Nanobody mutations against a Flavobacterium sorting domain

A surface of strands and loops that mixes greasy side chains with lysines poses an awkward chemical problem: a binder must cover the nonpolar area without stranding the charges beside it. Here that surface belongs to a secretion system C-terminal sorting domain-containing protein from Flavobacterium aurantiibacter, and the binder is a 123-residue nanobody. All structures and outcomes described here are model predictions, and none comes from an experiment.

Target sequence, possibly a single domain of the protein: MRFQAENLSTTEVFSNESVLVKKSENLLKVQSELHEITTVEIFDIQGRLIDKKRGLNAREVTFSLSNITQVLLVKVTSNTGATATKKMIW

Starting nanobody: QVQLQESGGGLVQAGGSLRLSCTASGRTSSIDLNGWFRQAPGKEREFVATVIVDSGFTDYADSVKGRFTISRDNAKNTVYLQMNSLKPEDTAVYYCAALVIDRGIYGGFYYYWGQGTQVTVSS

This is the structural model for those sequences.
Amino acid sequence: MRFQAENLSTTEVFSNESVLVKKSENLLKVQSELHEITTVEIFDIQGRLIDKKRGLNAREVTFSLSNITQVLLVKVTSNTGATATKKMIW
Amino acid sequence: QVQLQESGGGLVQAGGSLRLSCTASGRTSSIDLNGWFRQAPGKEREFVATVIVDSGFTDYADSVKGRFTISRDNAKNTVYLQMNSLKPEDTAVYYCAALVIDRGIYGGFYYYWGQGTQVTVSS
Repeated sequence: MRFQAENLSTTEVFSNESVLVKKSENLLKVQSELHEITTVEIFDIQGRLIDKKRGLNAREVTFSLSNITQVLLVKVTSNTGATATKKMIW
Repeated sequence: QVQLQESGGGLVQAGGSLRLSCTASGRTSSIDLNGWFRQAPGKEREFVATVIVDSGFTDYADSVKGRFTISRDNAKNTVYLQMNSLKPEDTAVYYCAALVIDRGIYGGFYYYWGQGTQVTVSS
């Protein structure tokens, strides 16, 4: 049974499901399905900021990171102001 | 909201072993990863070990690699830290942590912490 959402579904939601984060060699790639990305912040497991790009207007953002295995938290902000956070194994 | 309860700390001789446990209650299905941190007197809290709940991936601080093992029993919502070959330098209050990623439109991440359990390693 589908949820019979009211017409309020006209607002697309920038969410964890609409954002993909992946590793390709030493590149961390962030892709957004629904909205342009304005900011990406990368945190380590302790919550310390590792890298940040802001002032963006893109559906894909790439970071070059060293290949030291660790868990990263990737916080992505869209042009609507909504945010999504993804965890990944680097 | 998530509550964490630690157990298993105590006094042990150098070279000995201890196993810490941390049981989660509340909204436990929202936990994305578990971790252990420690704080020795006069030092900042430091990372010890983590496990990602859905993948089982683990990682460790260099100072404990090969001696400590983190594991998780998903059915019991319990995370463990097996500490072997203990050294006096491992003396600290050990904190269990749970990280939750907010999947709403103003997402972020939140840590929840246990009360801590004292581990004292005598020489």

Numbering runs sequentially along each chain and follows no antibody scheme. At the start, the binder's Asp32 and Asp54 form salt bridges with target Lys87, while CDR2 covers target Val71 and Ile89. CDR3 lies over target Phe43, Leu73 and Thr85, and framework phenylalanines meet the target loop around Gln46. Every mutation is in the binder, and each mutant is made from and compared with the incumbent, the best design so far.

F57V is inferior to the starting design by the score. In CDR2, Phe57 spans target Val71 and Ile89, whereas valine reaches only Ile89. The binder's Arg103 also loses touch with target Asn16. Valine is still nonpolar, so the likely shortcoming is reach. The starting design remains the incumbent.

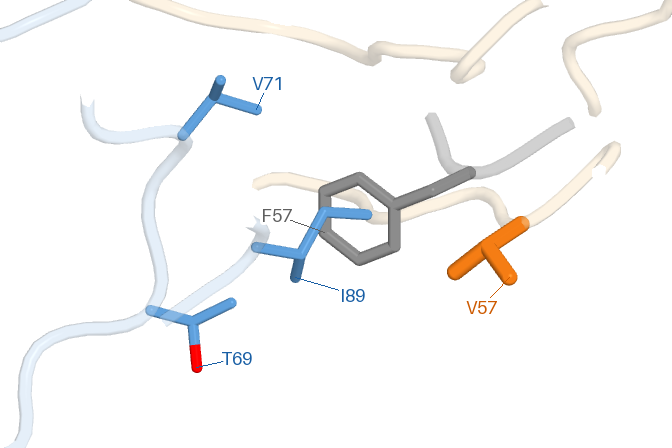
F57V is shown with the old side chain in gray, the new one in orange and target Thr69, Val71 and Ile89 in blue. Only one of the repeated predictions is pictured each time, with dashes for its possible hydrogen bonds; some don't hold up in repeat predictions, and the text doesn't count them.

The CDR2 pair T50W and F57D is computed to be unfavorable. The mutant has no reliably predicted pose, so its contacts are unknown. Thr50 only grazes target Ile45 and Val71, and tryptophan may be too big there, while aspartate replaces the ring covering Val71 and Ile89 with a charge. Either could be responsible, and neither is kept.

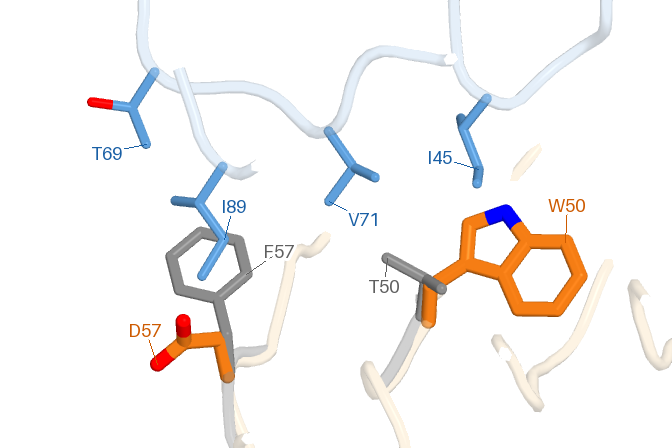
T50W and F57D are laid onto the earlier design's pose, near target Ile45, Thr69, Val71 and Ile89.

G107D with F109L, both in CDR3, is far inferior by the score, and the model cannot place the mutant with confidence. In the incumbent, the Gly107 backbone hydrogen-bonds to target Thr83, and Phe109 rests against target Phe43, Leu73 and Thr85. Aspartate may restrict a loop shape that glycine allows, and leucine offers less flat surface than a ring, but the two effects cannot be separated.

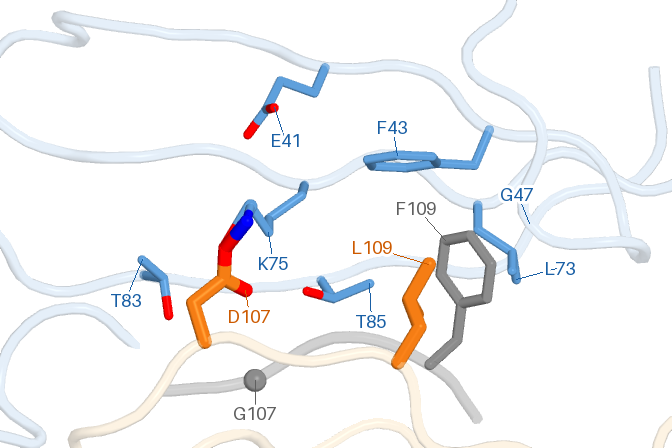
G107D and F109L appear with target residues including Phe43, Leu73, Thr83 and Thr85.

Combining I101N and G108W in CDR3 is computed to be strongly unfavorable, again with no dependable pose. Ile101 lies against target Thr85 and Lys87, and asparagine would put a polar amide in place of that hydrocarbon. Gly108 only brushes Thr85, which need not mean there is room for an indole. Both mutations are dropped.

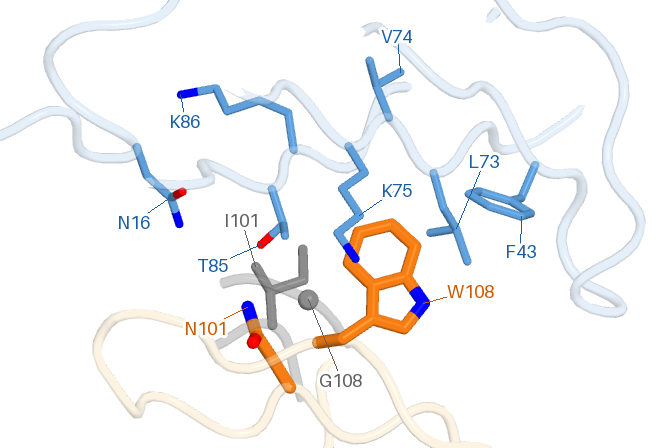
I101N and G108W are drawn among target residues including Leu73, Lys75, Thr85 and Lys86.

D54N leaves the score essentially unchanged. Asp54 in CDR2 forms a salt bridge with target Lys87, and the neutral asparagine makes only marginal contact. This bridge therefore seems dispensable, perhaps because the binder's Asp32 also pairs with the lysine. With nothing gained, Asp54 stays.

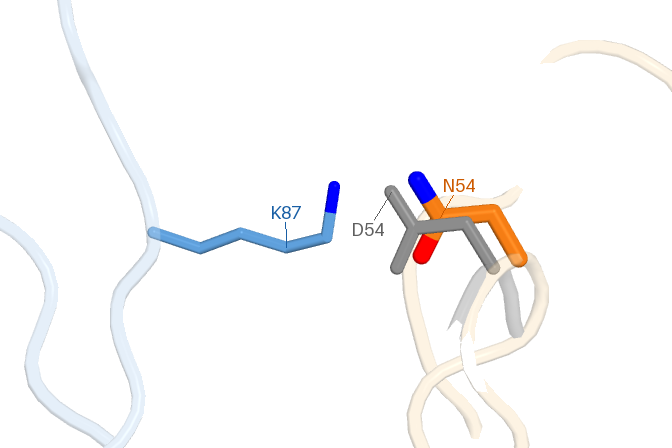
D54N is shown beside target Lys87.

F57I is computed to be unfavorable. Like valine, isoleucine keeps target Ile89 but gives up Val71, and the contact between binder Arg103 and target Asn16 again disappears. An extra carbon apparently does not replace the span of the phenyl ring, and Phe57 is retained.

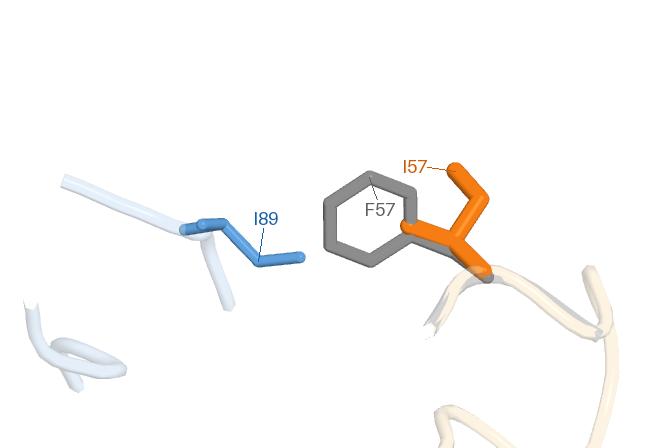
F57I appears next to target Ile89, with the old binder laid onto the new pose.

By the score, I105R is superior. This CDR3 position keeps its main-chain hydrogen bond with target Thr83, and arginine adds contact with target Val13 and Ala82. The neighboring binder residue Tyr106 also settles against target Gly81. No salt bridge appears, so the benefit plausibly comes from the side chain's shape or the seating of the loop more than from charge. This mutant becomes the incumbent.

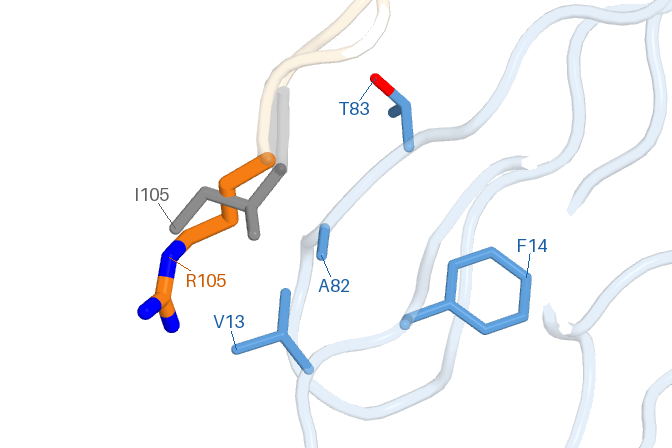
I105R is drawn with target Val13, Phe14, Ala82 and Thr83.

D32Y together with R105M is computed to be strongly unfavorable. In CDR1, tyrosine still touches target Lys87 but cannot form the salt bridge that Asp32 makes. Binder Asp54 loses its bridge as well, and binder Ile52 leaves target Val71 and Lys87. Met105 keeps target Ala82 and the backbone bonding to Thr83, though it loses Val13. The damage clusters around Lys87, which suggests D32Y as the main cause without proving it.

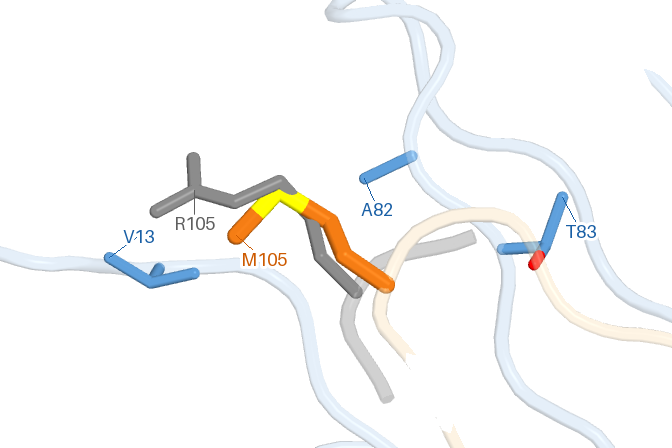
R105M is shown with target Val13, Ala82 and Thr83.

The mutant carrying D32G and G108H is far inferior by the score, and its pose is uncertain. Glycine removes the carboxylate that pairs with target Lys87, while histidine adds a ring where the binder skims target Thr85. A lost charge pair and crowding in CDR3 are both reasonable explanations. The incumbent stands.

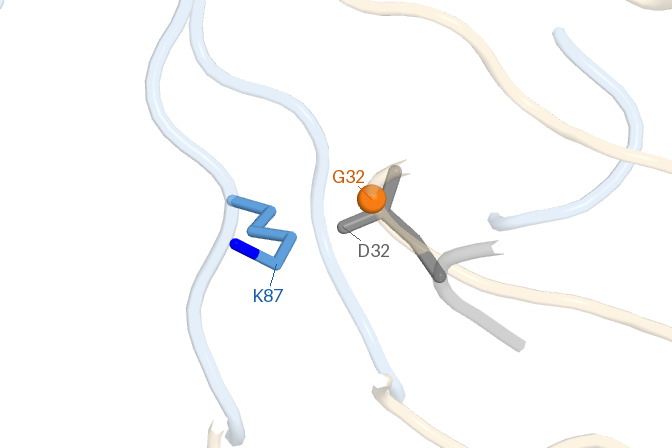
D32G is shown near target Lys87.

I52K with R105G is computed to be highly unfavorable and yields no trustworthy complex. Ile52 in CDR2 nestles among target Val71, Lys87 and Ile89, where lysine would bring a positive charge close to another. Glycine at 105 removes the side chain that meets target Val13 and Ala82 and may loosen the loop. Neither mutation goes forward.

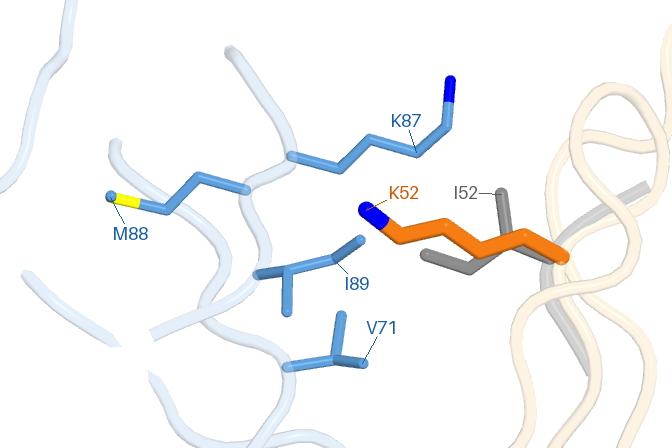
I52K is laid onto the earlier design's pose, with target Val71, Lys87, Met88 and Ile89.

Pairing G104P with Y106E in CDR3 gives a mutant that is far inferior by the score. Proline, like the glycine it replaces, hardly meets target Thr83. Tyr106 lies over target Gly81 and Ala82 and makes a backbone hydrogen bond to Thr83, and glutamate trades all this for a backbone hydrogen bond to target Lys75. Binder Arg103 moves away from target Asn16 and Lys87, and Arg105 from Ala82. The loop seems to shift, through proline's rigidity, the missing ring or both.

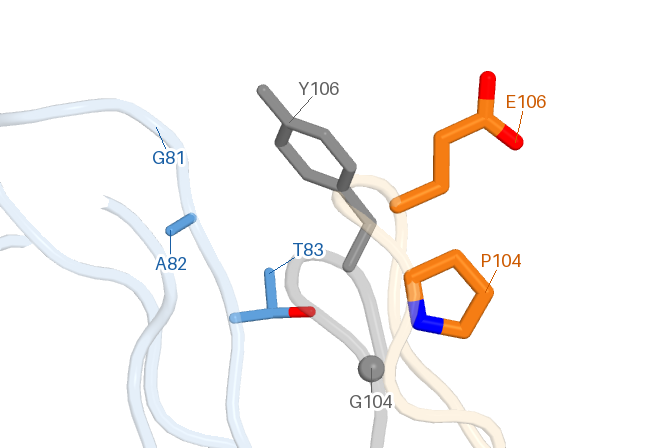
G104P and Y106E appear with target Gly81, Ala82 and Thr83.

I52V with F109W is far superior by the score. The smaller Val52 keeps target Lys87 but releases Ile89 and Val71, and binder Leu33 now contacts Val71. Trp109 retains target Phe43, Leu73 and Thr85, exchanging Gly47 for Lys75. The backbone of binder Gly108 gains a hydrogen bond to Thr85, while Gly107 loses its bond to Thr83 and Tyr106 leaves Gly81 and Ala82. These mixed changes suggest a reseated interface but do not readily explain so large a gain. Both mutations enter the incumbent.

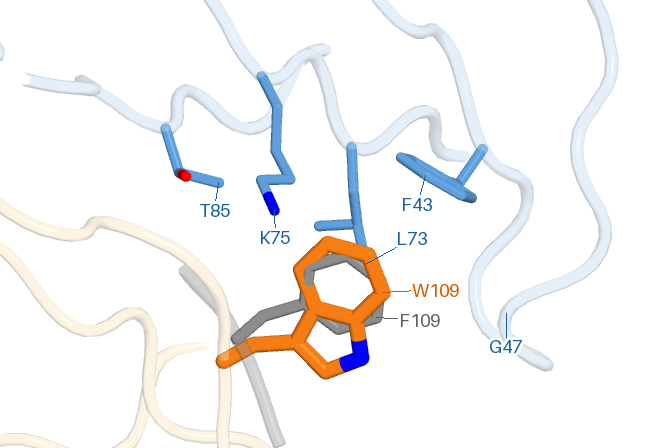
F109W is drawn with target Phe43, Gly47, Leu73, Lys75 and Thr85.

W109Q plus Y111I is computed to be strongly unfavorable, with no credible pose. The mutant removes both aromatic rings from this stretch of CDR3. Glutamine is probably a poor cover for target Phe43 and Leu73, and isoleucine lacks the hydroxyl with which Tyr111 can hydrogen-bond to the backbone of target Ile45. Their separate costs are unknown, and both rings stay.

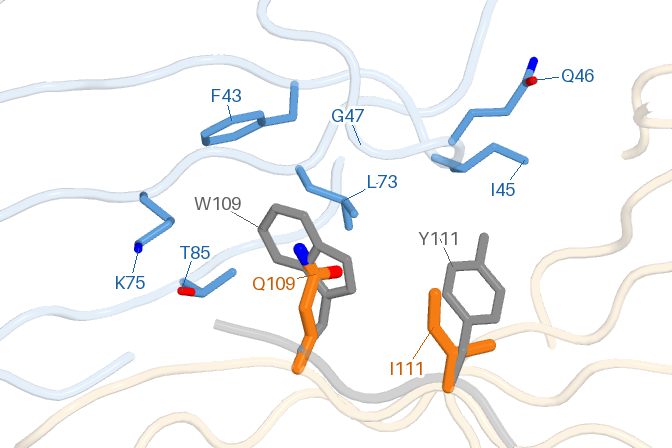
W109Q and Y111I are laid onto the earlier design's pose, near target residues including Phe43, Ile45 and Leu73.

D32W on its own is far inferior by the score, and the model finds no convincing placement for it. Asp32 both touches target Lys87 and balances its charge, whereas tryptophan is bulky and neutral. This mutant isolates position 32, though it cannot distinguish lost charge from added bulk. Together with the tyrosine and glycine mutants, it suggests that a small acidic residue suits the spot.

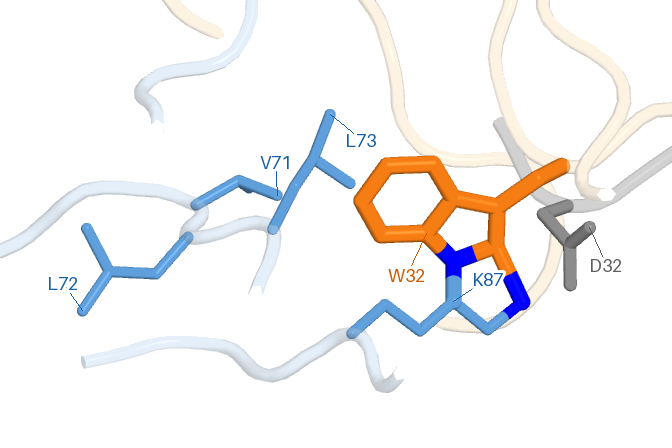
D32W is shown with target Val71, Leu72, Leu73 and Lys87.

D59L combined with G108D is computed to be favorable. Asp59 in CDR2 scarcely reaches target Thr69 and Gln70, and leucine lies against both. Asp108 gives up glycine's backbone hydrogen bond to target Thr85 but forms a salt bridge with target Lys75, which binder Trp109 no longer touches. Elsewhere, binder Leu33, Val52 and Tyr106 pick up target Ile45, Ile89 and Gly81 respectively, while binder Thr50 leaves Ile45 and Phe57 leaves Thr69. Both the new packing and the new charge pair could help, and the two mutations are carried forward together.

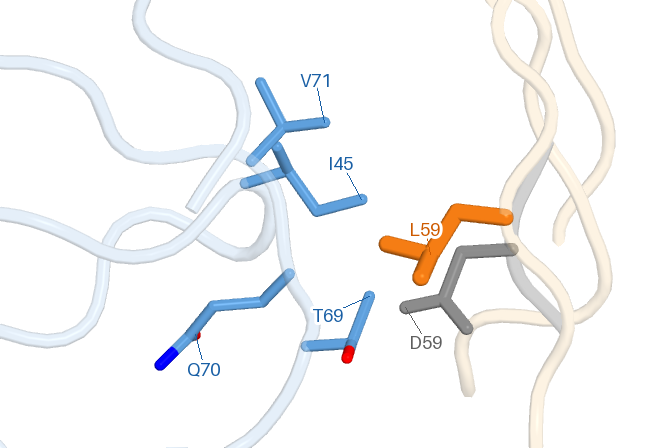
D59L appears with target Ile45, Thr69, Gln70 and Val71.

In this background, F57I is inferior by the score. Isoleucine again holds target Ile89 and loses Val71. Binder Leu59 takes up contact with Val71 but lets go of target Thr69, which apparently does not compensate. The preference for phenylalanine thus survives the changes around it.

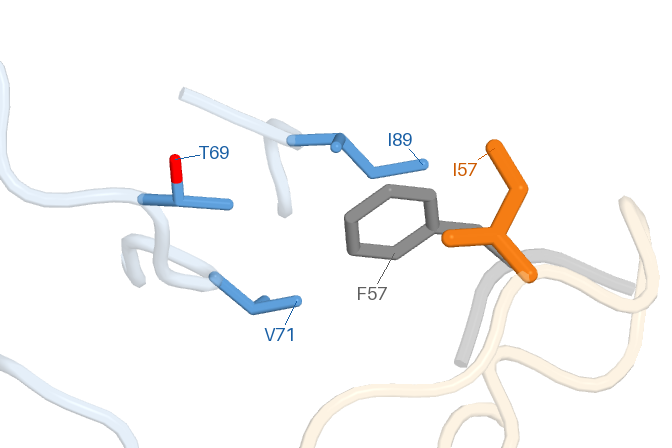
F57I is drawn with target Thr69, Val71 and Ile89.

R105L is computed to be about neutral. In the current incumbent, Arg105 contributes only its main-chain hydrogen bond with target Thr83. Leucine preserves that bond and touches target Ala82, and binder Phe47 gains a backbone hydrogen bond to target Gln46. Positive charge seems unnecessary at 105. The earlier gain might reflect removal of isoleucine's branch next to the backbone, which both arginine and leucine lack. Arg105 is kept.

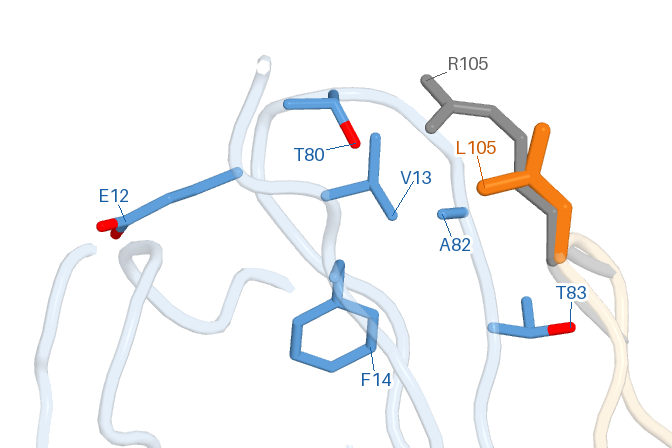
R105L is shown among target residues including Val13, Ala82 and Thr83.

The reversion W109F scores about level with the incumbent. Either ring contacts target Phe43, Gly47, Leu73 and Thr85. The mutant adds a salt bridge from binder Glu44 to target Arg48 and a contact from binder Thr50 to target Ile45, with no net benefit. Tryptophan's extra size is not needed here, which hints that I52V mattered in the earlier pair, although the background has since changed. Trp109 stays.

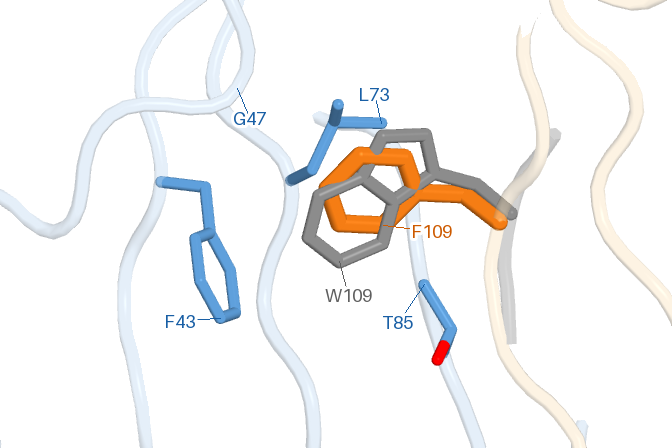
W109F appears with target Phe43, Gly47, Leu73 and Thr85.

The best design overall carries I52V, D59L, I105R, G108D and F109W. It is far superior to the start by the score, and its interface is predicted with confidence.

Final nanobody: QVQLQESGGGLVQAGGSLRLSCTASGRTSSIDLNGWFRQAPGKEREFVATVVVDSGFTLYADSVKGRFTISRDNAKNTVYLQMNSLKPEDTAVYYCAALVIDRGRYGDWYYYWGQGTQVTVSS

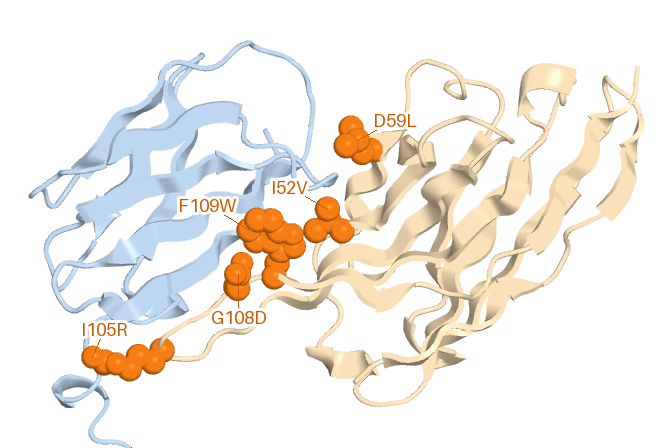
The whole final complex is shown with the target in pale blue, the binder in pale orange and the side chains that differ from the start as orange spheres.

For this target, the predictions favor nonpolar cover for the strand face, with acidic residues placed at its lysines. The clearest preferences are aspartate at binder position 32, facing target Lys87, and phenylalanine at 57, spanning target Val71 and Ile89. Binder position 109 takes either phenylalanine or tryptophan over target Phe43, Leu73 and Thr85. Valine at 52 beside Lys87, leucine at 59 against target Thr69 and Gln70, and aspartate at 108 opposite target Lys75 all belong to favorable pairs, so their individual worth is less certain. Binder position 105 accepts arginine or leucine, each keeping the main-chain bond to target Thr83, and position 54 tolerates a neutral amide.

The predictions argue against valine or isoleucine at binder position 57 and against trading Asp32 for a bulky neutral residue. On the weaker evidence of double mutants, they also discourage lysine at 52, rings at 50 or 108, nonaromatic residues at 109, and replacing the binder's Ile101, Gly104, Tyr106, Gly107 or Tyr111.